# Side-chain preferences of a minibinder against ribonuclease VapC

A helix-borne tryptophan, followed directly by a proline, was the landmark of this site on ribonuclease VapC from Actinomycetes. The site combined helices and loops, with many charged side chains among the nonpolar ones.

Target sequence: MIVVDANVLIAWWTPGDRHADLAAEILDTEDDLILHPVTLAETLVWPVREGREDEAVQDIVRLGIDRHVPLLDEPLDVARLRGTTKLRLPDAYVLATSIELNATLATFDPRLADAARERGVAVVGA

Starting minibinder, 68 residues: SPEGEALVARVRELMDAGDRAGAEAAHRAFLDWYYGAAESKDPALELTDNDFYLWKDISYKYKYFAAQ

Co-folded model of the target and the binder:
């Protein structure tokens, strides 16, 4: 079970990104890929602005990613992470999801990776 | 940051001009800067939230430019 950060999807989509090949390798898995609704929204903003949202949604559907449905405790869990780290709010949702599910976190962000490892979360990408 | 803004502006300029080789090189220069800063432990090189916004913005814009 792998929780996917937005920067993995963006690197995968971007020709010439140094992480594009590793992102494709991470996303080409037999493990369940988990995507938080906040992460999905974050990745769709620019496709919407360019009128390309249908294409972007189809790409995500083809990956076979499962949407995460959070527990009622998520807002408190996210607040605790924000209060004890310098993570941006979307990153706190991704980390909280990885902890809840006892899942591996996929990210290329070294700061999110460090915060995850400090909390016993396995990381791929960074 | 001023450096991120300057690098993004160069990518946009070359994309607007239709200079595909130039835009590719400028996009690579932005990515080298961005990922170099992201990997650095030097507080003077710390990426800002605006730098992350710039990375998302230019990544998608270059993706759609390159697909044309």
């Amino acid at each position: 079970m792998i929780v996917v950060d937005a920067n993995v999807l963006i690197a995968w989509w971007t020709p010439g990104d140094r992480h594009a090949d590793l992102a494709a390798e991470i996303l080409d898995t037999e493990d369940d890929l988990i995507l938080h609704p906040v992460t999905l929204a974050e990745t769709l903003v620019w496709p919407v602005r360019e009128g390309r949202e249908d294409e972007a949604v189809q790409d995500i559907v083809r990956l076979g990613i499962d949407r995460h449905v959070p527990l009622l405790d998520e807002p408190l869990d996210v607040a605790r992470l924000r209060g004890t780290t310098k993570l941006r709010l979307p990153d706190a949702y991704v980390l909280a999801t990885s902890i809840e599910l006892n899942a591996t976190l996929a990210t290329f962000d070294p700061r999110l990776a460090d915060a995850a490892r400090e909390r016993g979360v396995a990381v791929v990408g960074a | 940051s001023p450096e991120g803004e300057a690098l993004v502006a160069r990518v946009r300029e070359l994309m607007d001009a239709g200079d595909r080789a130039g835009a590719e090189a400028a996009h690579r220069a932005f990515l080298d800067w961005y990922y170099g800063a992201a990997e650095s432990k030097d507080p003077a090189l710390e990426l800002t939230d605006n730098d992350f916004y710039l990375w998302k913005d230019i990544s998608y814009k270059y993706k759609y430019f390159a697909a044309q």

In the starting model, the binder's third helix lay along target Ile10, Trp13, Trp46 and Arg88, while its second helix met target Asp17, Arg18 and His19. All structures and binding effects were computed rather than measured. Each step made one mutation in the running best and was compared with it.

## Step 1: D57E

In the D57E variant, the predicted interaction with the target was strengthened. On the binder's third helix, Asp57 had hydrogen-bonded to target Trp46; Glu57 kept the contact without that bond. Other contacts shifted, with binder Leu31 reaching target Asp17 and binder Tyr60 trading target Ile10 and Thr43 for Glu50, so no single contact explained the gain. D57E was carried forward.

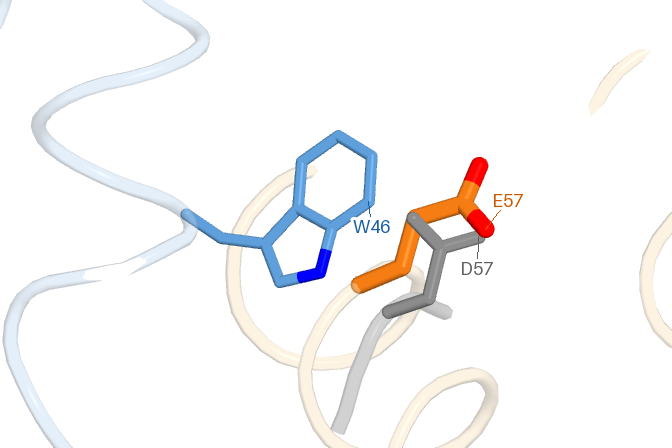
D57E beside target Trp46, with the old side chain gray, the new one orange and the target blue. Dashes in these pictures mark polar contacts in a single prediction; the description keeps to bonds found in a majority of the models.

## Step 2: Y60R

With Y60R, modelled recognition of the target was far poorer than in the running best. Binder Tyr60, on the third helix, had nestled among target Trp13, Trp46, Pro47, Glu50 and Arg52. The variant could not be placed reliably, but a flexible, charged chain was probably a poor substitute for a ring there. Tyr60 stayed.

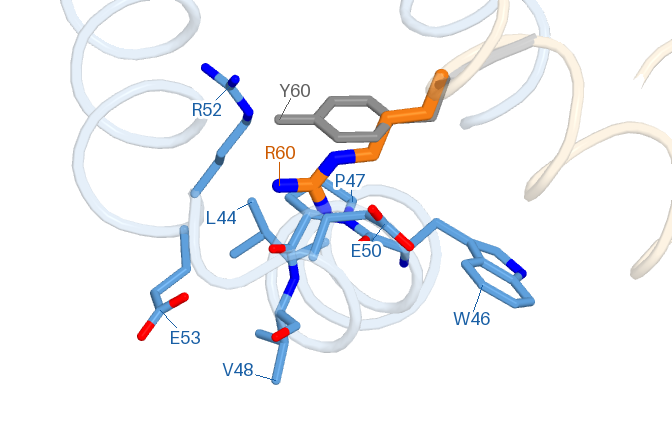
Y60R laid onto the earlier design's pose, near target Trp46, Pro47, Glu50 and Arg52.

## Step 3: W55R

W55R was expected to leave binding about as it was. Trp55, on the binder's third helix, had rested against target Asn7 and Ile10. Arginine still touched Ile10 and formed a salt bridge with target Asp17, which may have offset the loss of the ring. The mutation was not kept.

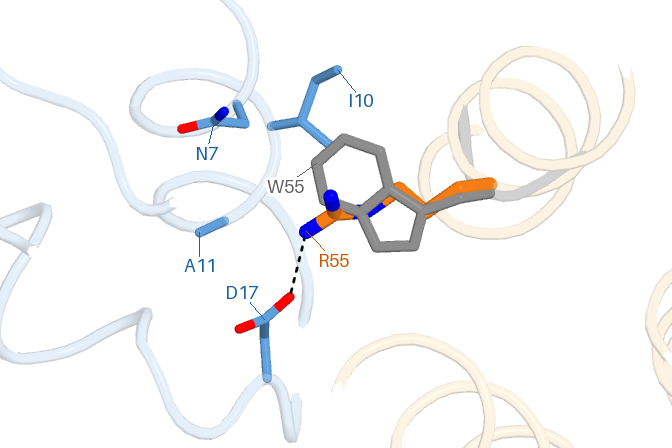
W55R with target Asn7, Ile10, Ala11 and Asp17.

## Step 4: S59R

In the S59R variant, the computed interaction was greatly weakened. The small Ser59 of the binder's third helix had sat against Thr14 in a target loop. Arginine may have been too large for that space, though the model gave no dependable arrangement in which to check this. Ser59 remained.

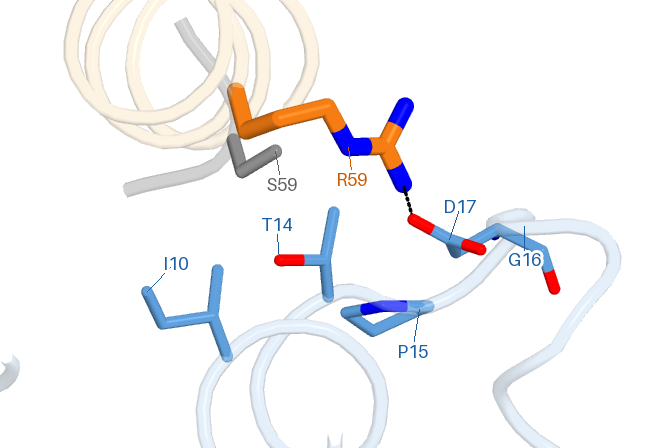
S59R beside target Ile10 and the loop from Thr14 to Asp17.

## Step 5: A38L

With A38L, predicted recognition improved over the running best. Ala38, on the binder's second helix, had only grazed target Pro110, whereas leucine lay against both Asp109 and Pro110. The added nonpolar surface apparently outweighed a lost salt bridge between binder Glu46 and target Arg111. A38L joined D57E in the running best.

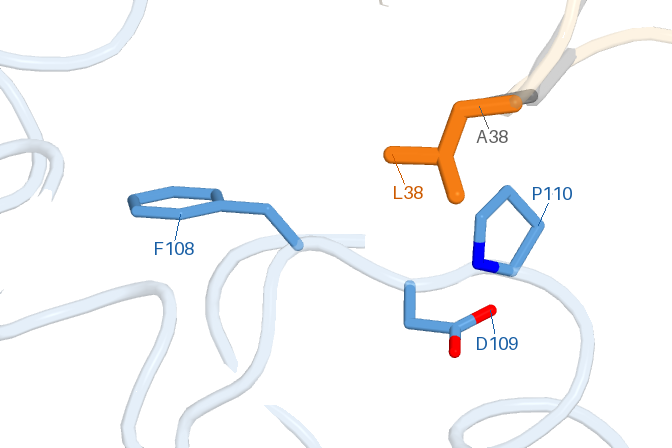
A38L facing target Phe108, Asp109 and Pro110.

## Step 6: Y35W

Y35W was expected to weaken binding. Tyr35, on the binder's second helix, had covered target Asp17, Arg18 and His19, with a hydrogen bond to Asp17. Tryptophan kept all of this and added target Phe108, but binder Leu38 came away from target Pro110. The larger ring may have disturbed the helix's fit, and Tyr35 was retained.

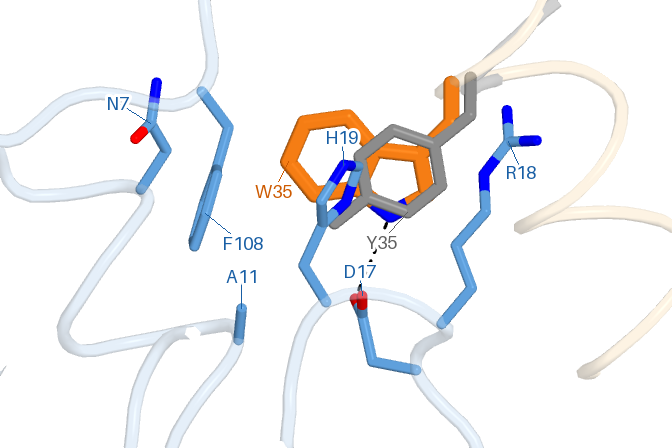
Y35W among target Asp17, Arg18, His19 and Phe108.

## Step 7: Y60F

In the Y60F variant, the modelled interaction was essentially preserved. Phenylalanine met the same target residues as binder Tyr60: Trp13, Trp46, Pro47, Glu50 and Arg52. Together with Y60R, this suggested that the ring mattered and the hydroxyl added little. The running best kept its tyrosine.

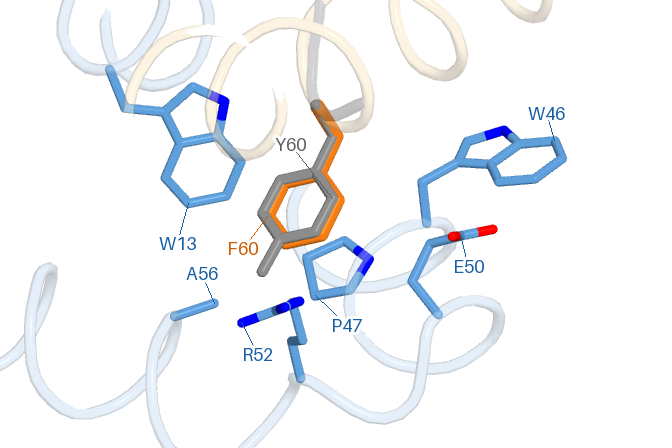
Y60F surrounded by target Trp13, Trp46, Pro47, Glu50 and Arg52.

## Step 8: E57W

With E57W, computed recognition was far poorer than in the running best. Tryptophan touched target Trp46, as binder Glu57 had, but binder Lys61 left that ring and formed a salt bridge with target Glu50. Glutamate may have helped position this lysine, one helical turn away. The mutation was dropped.

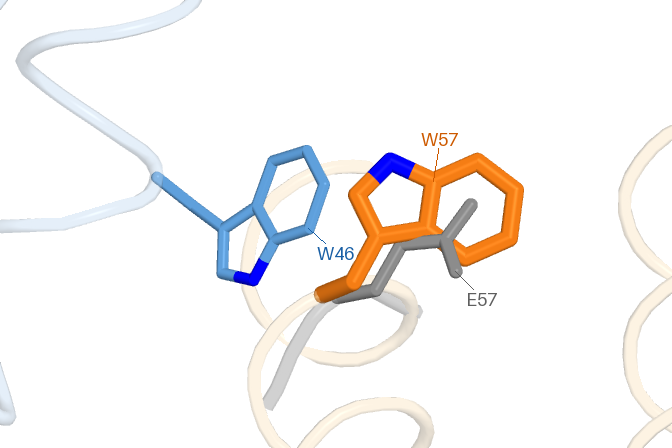
E57W next to target Trp46.

## Step 9: E57F

E57F was expected to weaken binding sharply. Phenylalanine also kept the contact with target Trp46, and binder Lys61 again gave up Trp46 and paired with target Glu50. Binder Tyr60 lost target Trp13 as well. Both aromatic replacements thus seemed to unsettle their neighbours, and Glu57 stayed.

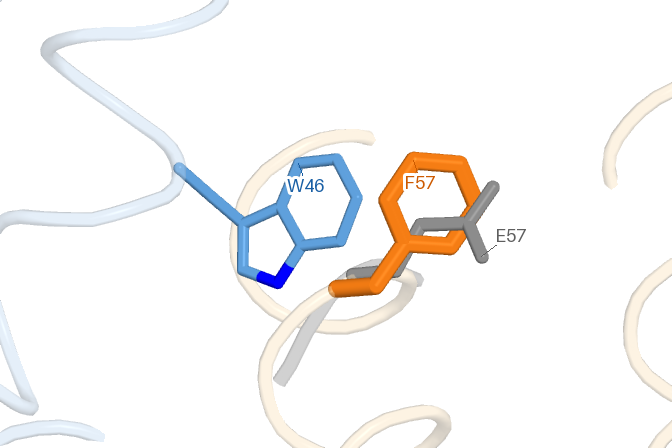
E57F next to target Trp46.

## Step 10: Y60Q

In the Y60Q variant, the predicted interaction was much weaker. Glutamine still reached target Trp13, Trp46 and Pro47, but missed Glu50 and Arg52, which binder Tyr60 had covered. Since phenylalanine was tolerated and arginine was not, this pocket appeared to need a broad aromatic face. The running best was unchanged.

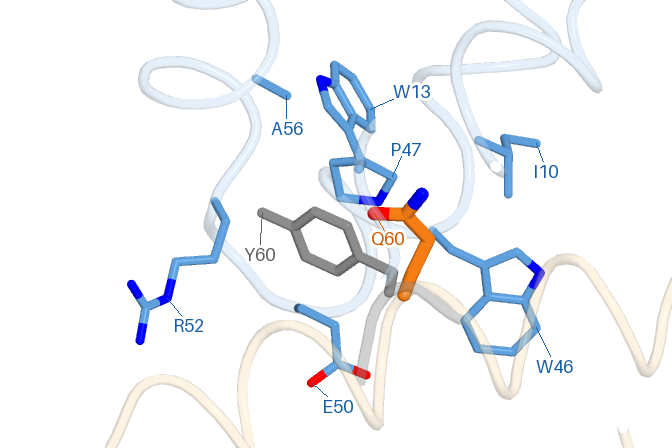
Y60Q with target Trp13, Trp46, Pro47, Glu50 and Arg52.

## Step 11: L38I

With L38I, modelled recognition was poorer than in the running best. Binder Leu38 had spanned target Asp109 and Pro110, while isoleucine touched only Pro110; binder Leu31 also lost target Asp17. Branching nearer the backbone probably put the bulk in a less useful place. Leu38 was retained.

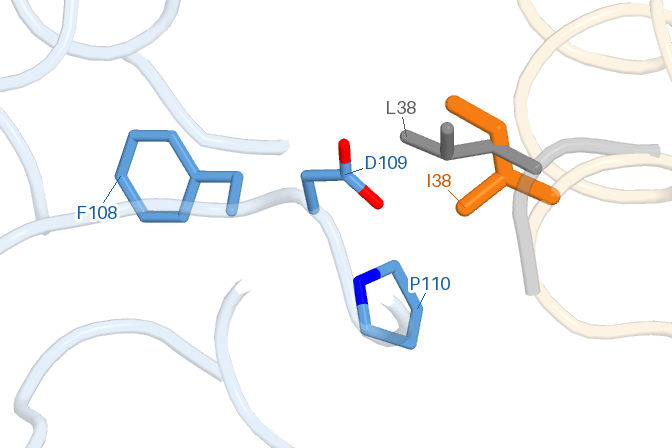
L38I facing target Phe108, Asp109 and Pro110.

## Step 12: L38F

L38F was expected to leave binding roughly unchanged. The contacts of binder residue 38 moved from target Asp109 and Pro110 to Phe108 and Asp109. Binder Glu39 gained a hydrogen bond to target His19, while binder Leu31 lost target Asp17. These exchanges seemed to cancel, and leucine stayed.

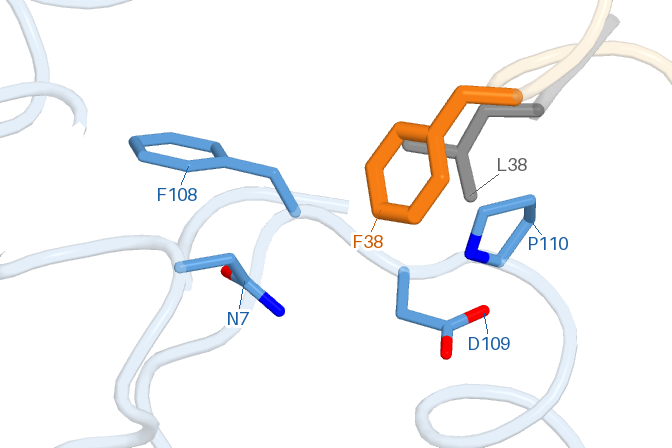
L38F near target Asn7, Phe108, Asp109 and Pro110.

## Step 13: E39L

In the E39L variant, the computed interaction was weakened. Glu39, on the binder's second helix, had formed a salt bridge with target Arg18. Leucine could not pair with that charge and leaned on target Pro110 instead, apparently an inadequate replacement. The mutation was not carried forward.

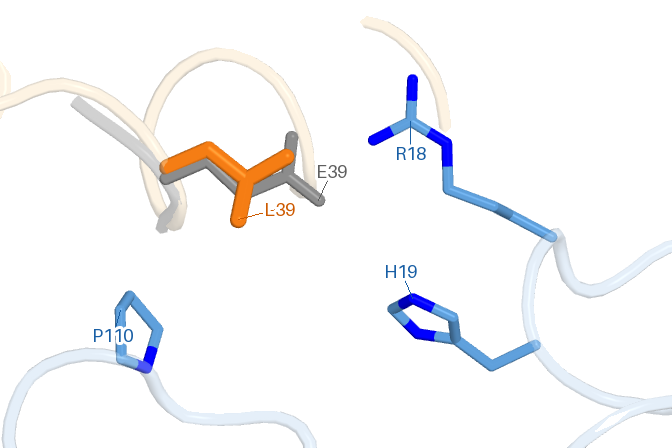
E39L with target Arg18, His19 and Pro110.

## Step 14: K56L

With K56L, predicted recognition fell far below that of the running best. Lys56, on the binder's third helix, had touched target Ile10 and formed a salt bridge with target Glu42, despite the nearby positive charge of target Arg88. Leucine kept only Ile10. Binder Asp49 also lost its salt bridge with Arg88, and binder Tyr53 left target Trp46. The charge pairs probably mattered more than any repulsion relieved, and Lys56 remained.

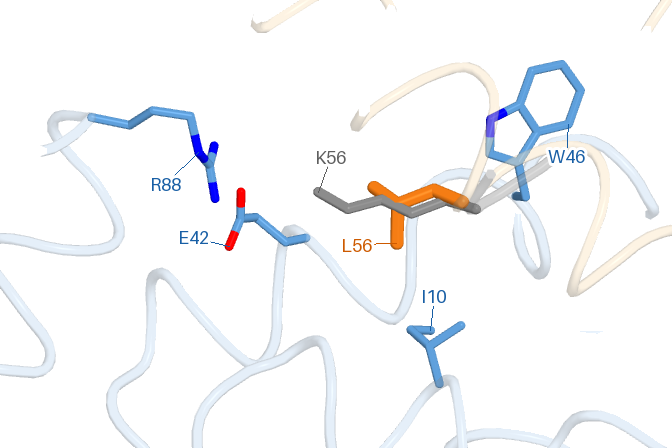
K56L among target Ile10, Glu42, Trp46 and Arg88.

## Step 15: Y53D

Y53D was expected to improve binding. Tyr53, on the binder's third helix, had simply rested against target Trp46. Aspartate kept that contact, accepted a hydrogen bond from the tryptophan and formed a salt bridge with target Arg49. With no contact changes elsewhere, these polar interactions were the likely cause. Y53D entered the running best.

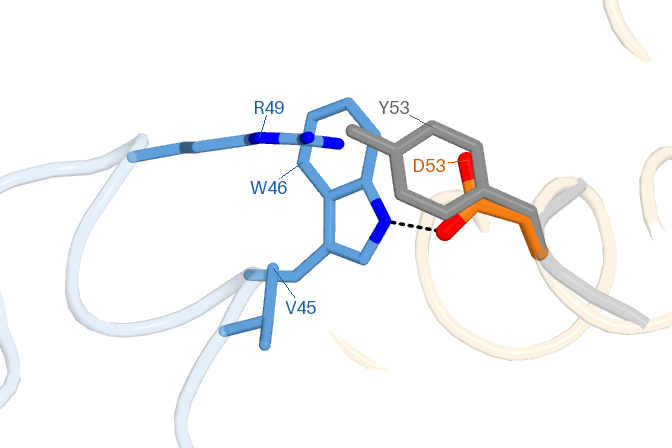
Y53D beside target Val45, Trp46 and Arg49.

## Step 16: K63Y

In the K63Y variant, the modelled interaction was greatly weakened. Lys63, late in the binder's third helix, had lain along target Trp13 and paired with target Asp59. Tyrosine touched target Trp13 and Pro15 but gave up the salt bridge, and binder Ala66 lost Pro15. The charge seemed more valuable than a ring, and Lys63 stayed.

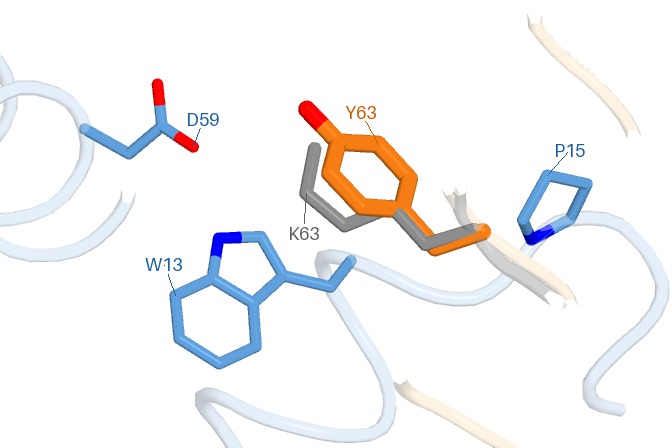
K63Y with target Trp13, Pro15 and Asp59.

## Step 17: Y64V

With Y64V, computed recognition improved over the running best. Tyr64, near the end of the binder's third helix, had touched target Arg52 and Glu55; valine touched only Arg52. Binder Asp53 also lost its packing against target Trp46 and its salt bridge with target Arg49. These losses did not explain the gain. Y64V was carried forward.

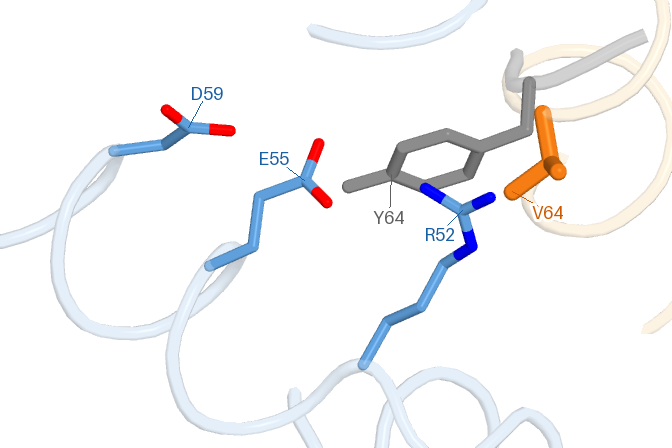
Y64V near target Arg52, Glu55 and Asp59.

## Step 18: L38F in the Y53D+Y64V background

L38F was expected to leave binding much as it was. Here binder Leu38 had contacted target Pro110 and made a backbone hydrogen bond to target Arg111; phenylalanine moved to target Phe108 and Asp109. Binder Asp53 regained the contacts lost in step 17, while binder Glu39 and Leu31 shifted as in step 12. The trade again appeared even, and Leu38 remained.

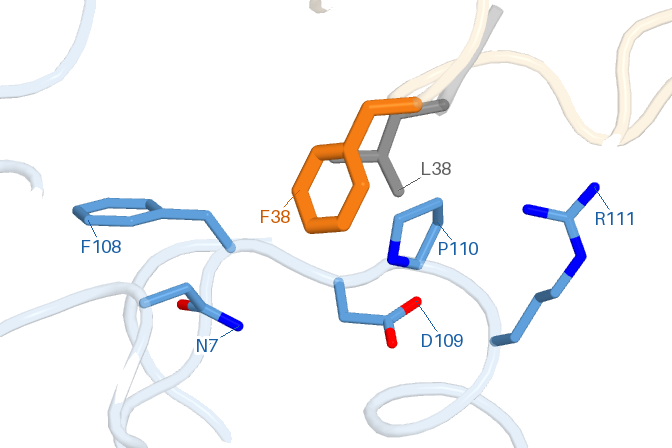
L38F with target Phe108, Asp109, Pro110 and Arg111.

## The design with A38L+Y53D+D57E+Y64V

The overall best carried A38L+Y53D+D57E+Y64V. Its predicted binding ranked far above that of the starting design, and its interface was modelled with confidence.

Final sequence: SPEGEALVARVRELMDAGDRAGAEAAHRAFLDWYYGALESKDPALELTDNDFDLWKEISYKYKVFAAQ

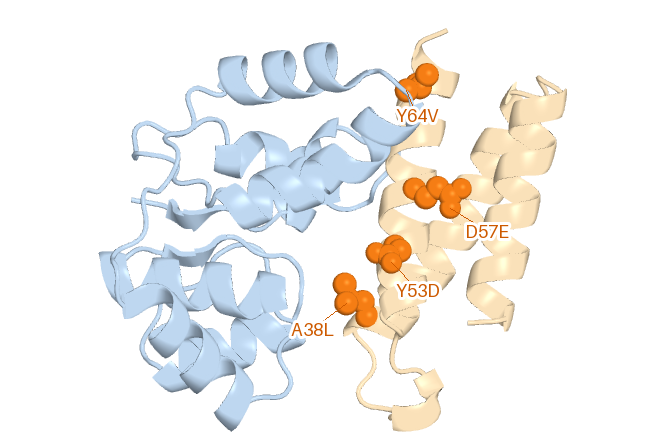
The whole final complex, with the target pale blue, the binder pale orange and the side chains that differ from the start as orange spheres.

## What the predictions favored

The binder's third helix carried most of the interface. The predictions favored tyrosine or phenylalanine at binder position 60, among target Trp13, Trp46 and Pro47, and lysines at 56 and 63. Binder Lys56 paired with target Glu42; binder Lys63 paired with target Asp59 in an earlier model, but met only Trp13 and Pro15 in the final one. Beside target Trp46, acidic residues were preferred to aromatics: aspartate at binder position 53 and glutamate at 57. Serine suited 59, and valine outranked tyrosine at 64 for unclear reasons. Position 55 accepted tryptophan or arginine.

On the binder's second helix, the predictions favored Tyr35 against target Asp17 to His19, leucine or phenylalanine at 38 near target Phe108 to Pro110, and glutamate at 39 opposite target Arg18.

Predicted binding fell with tryptophan at binder position 35, isoleucine at 38 or leucine at 39. The changes most strongly disfavored were removing the ring at 60, adding one at 57, placing arginine at 59, and replacing Lys56 with leucine or Lys63 with tyrosine.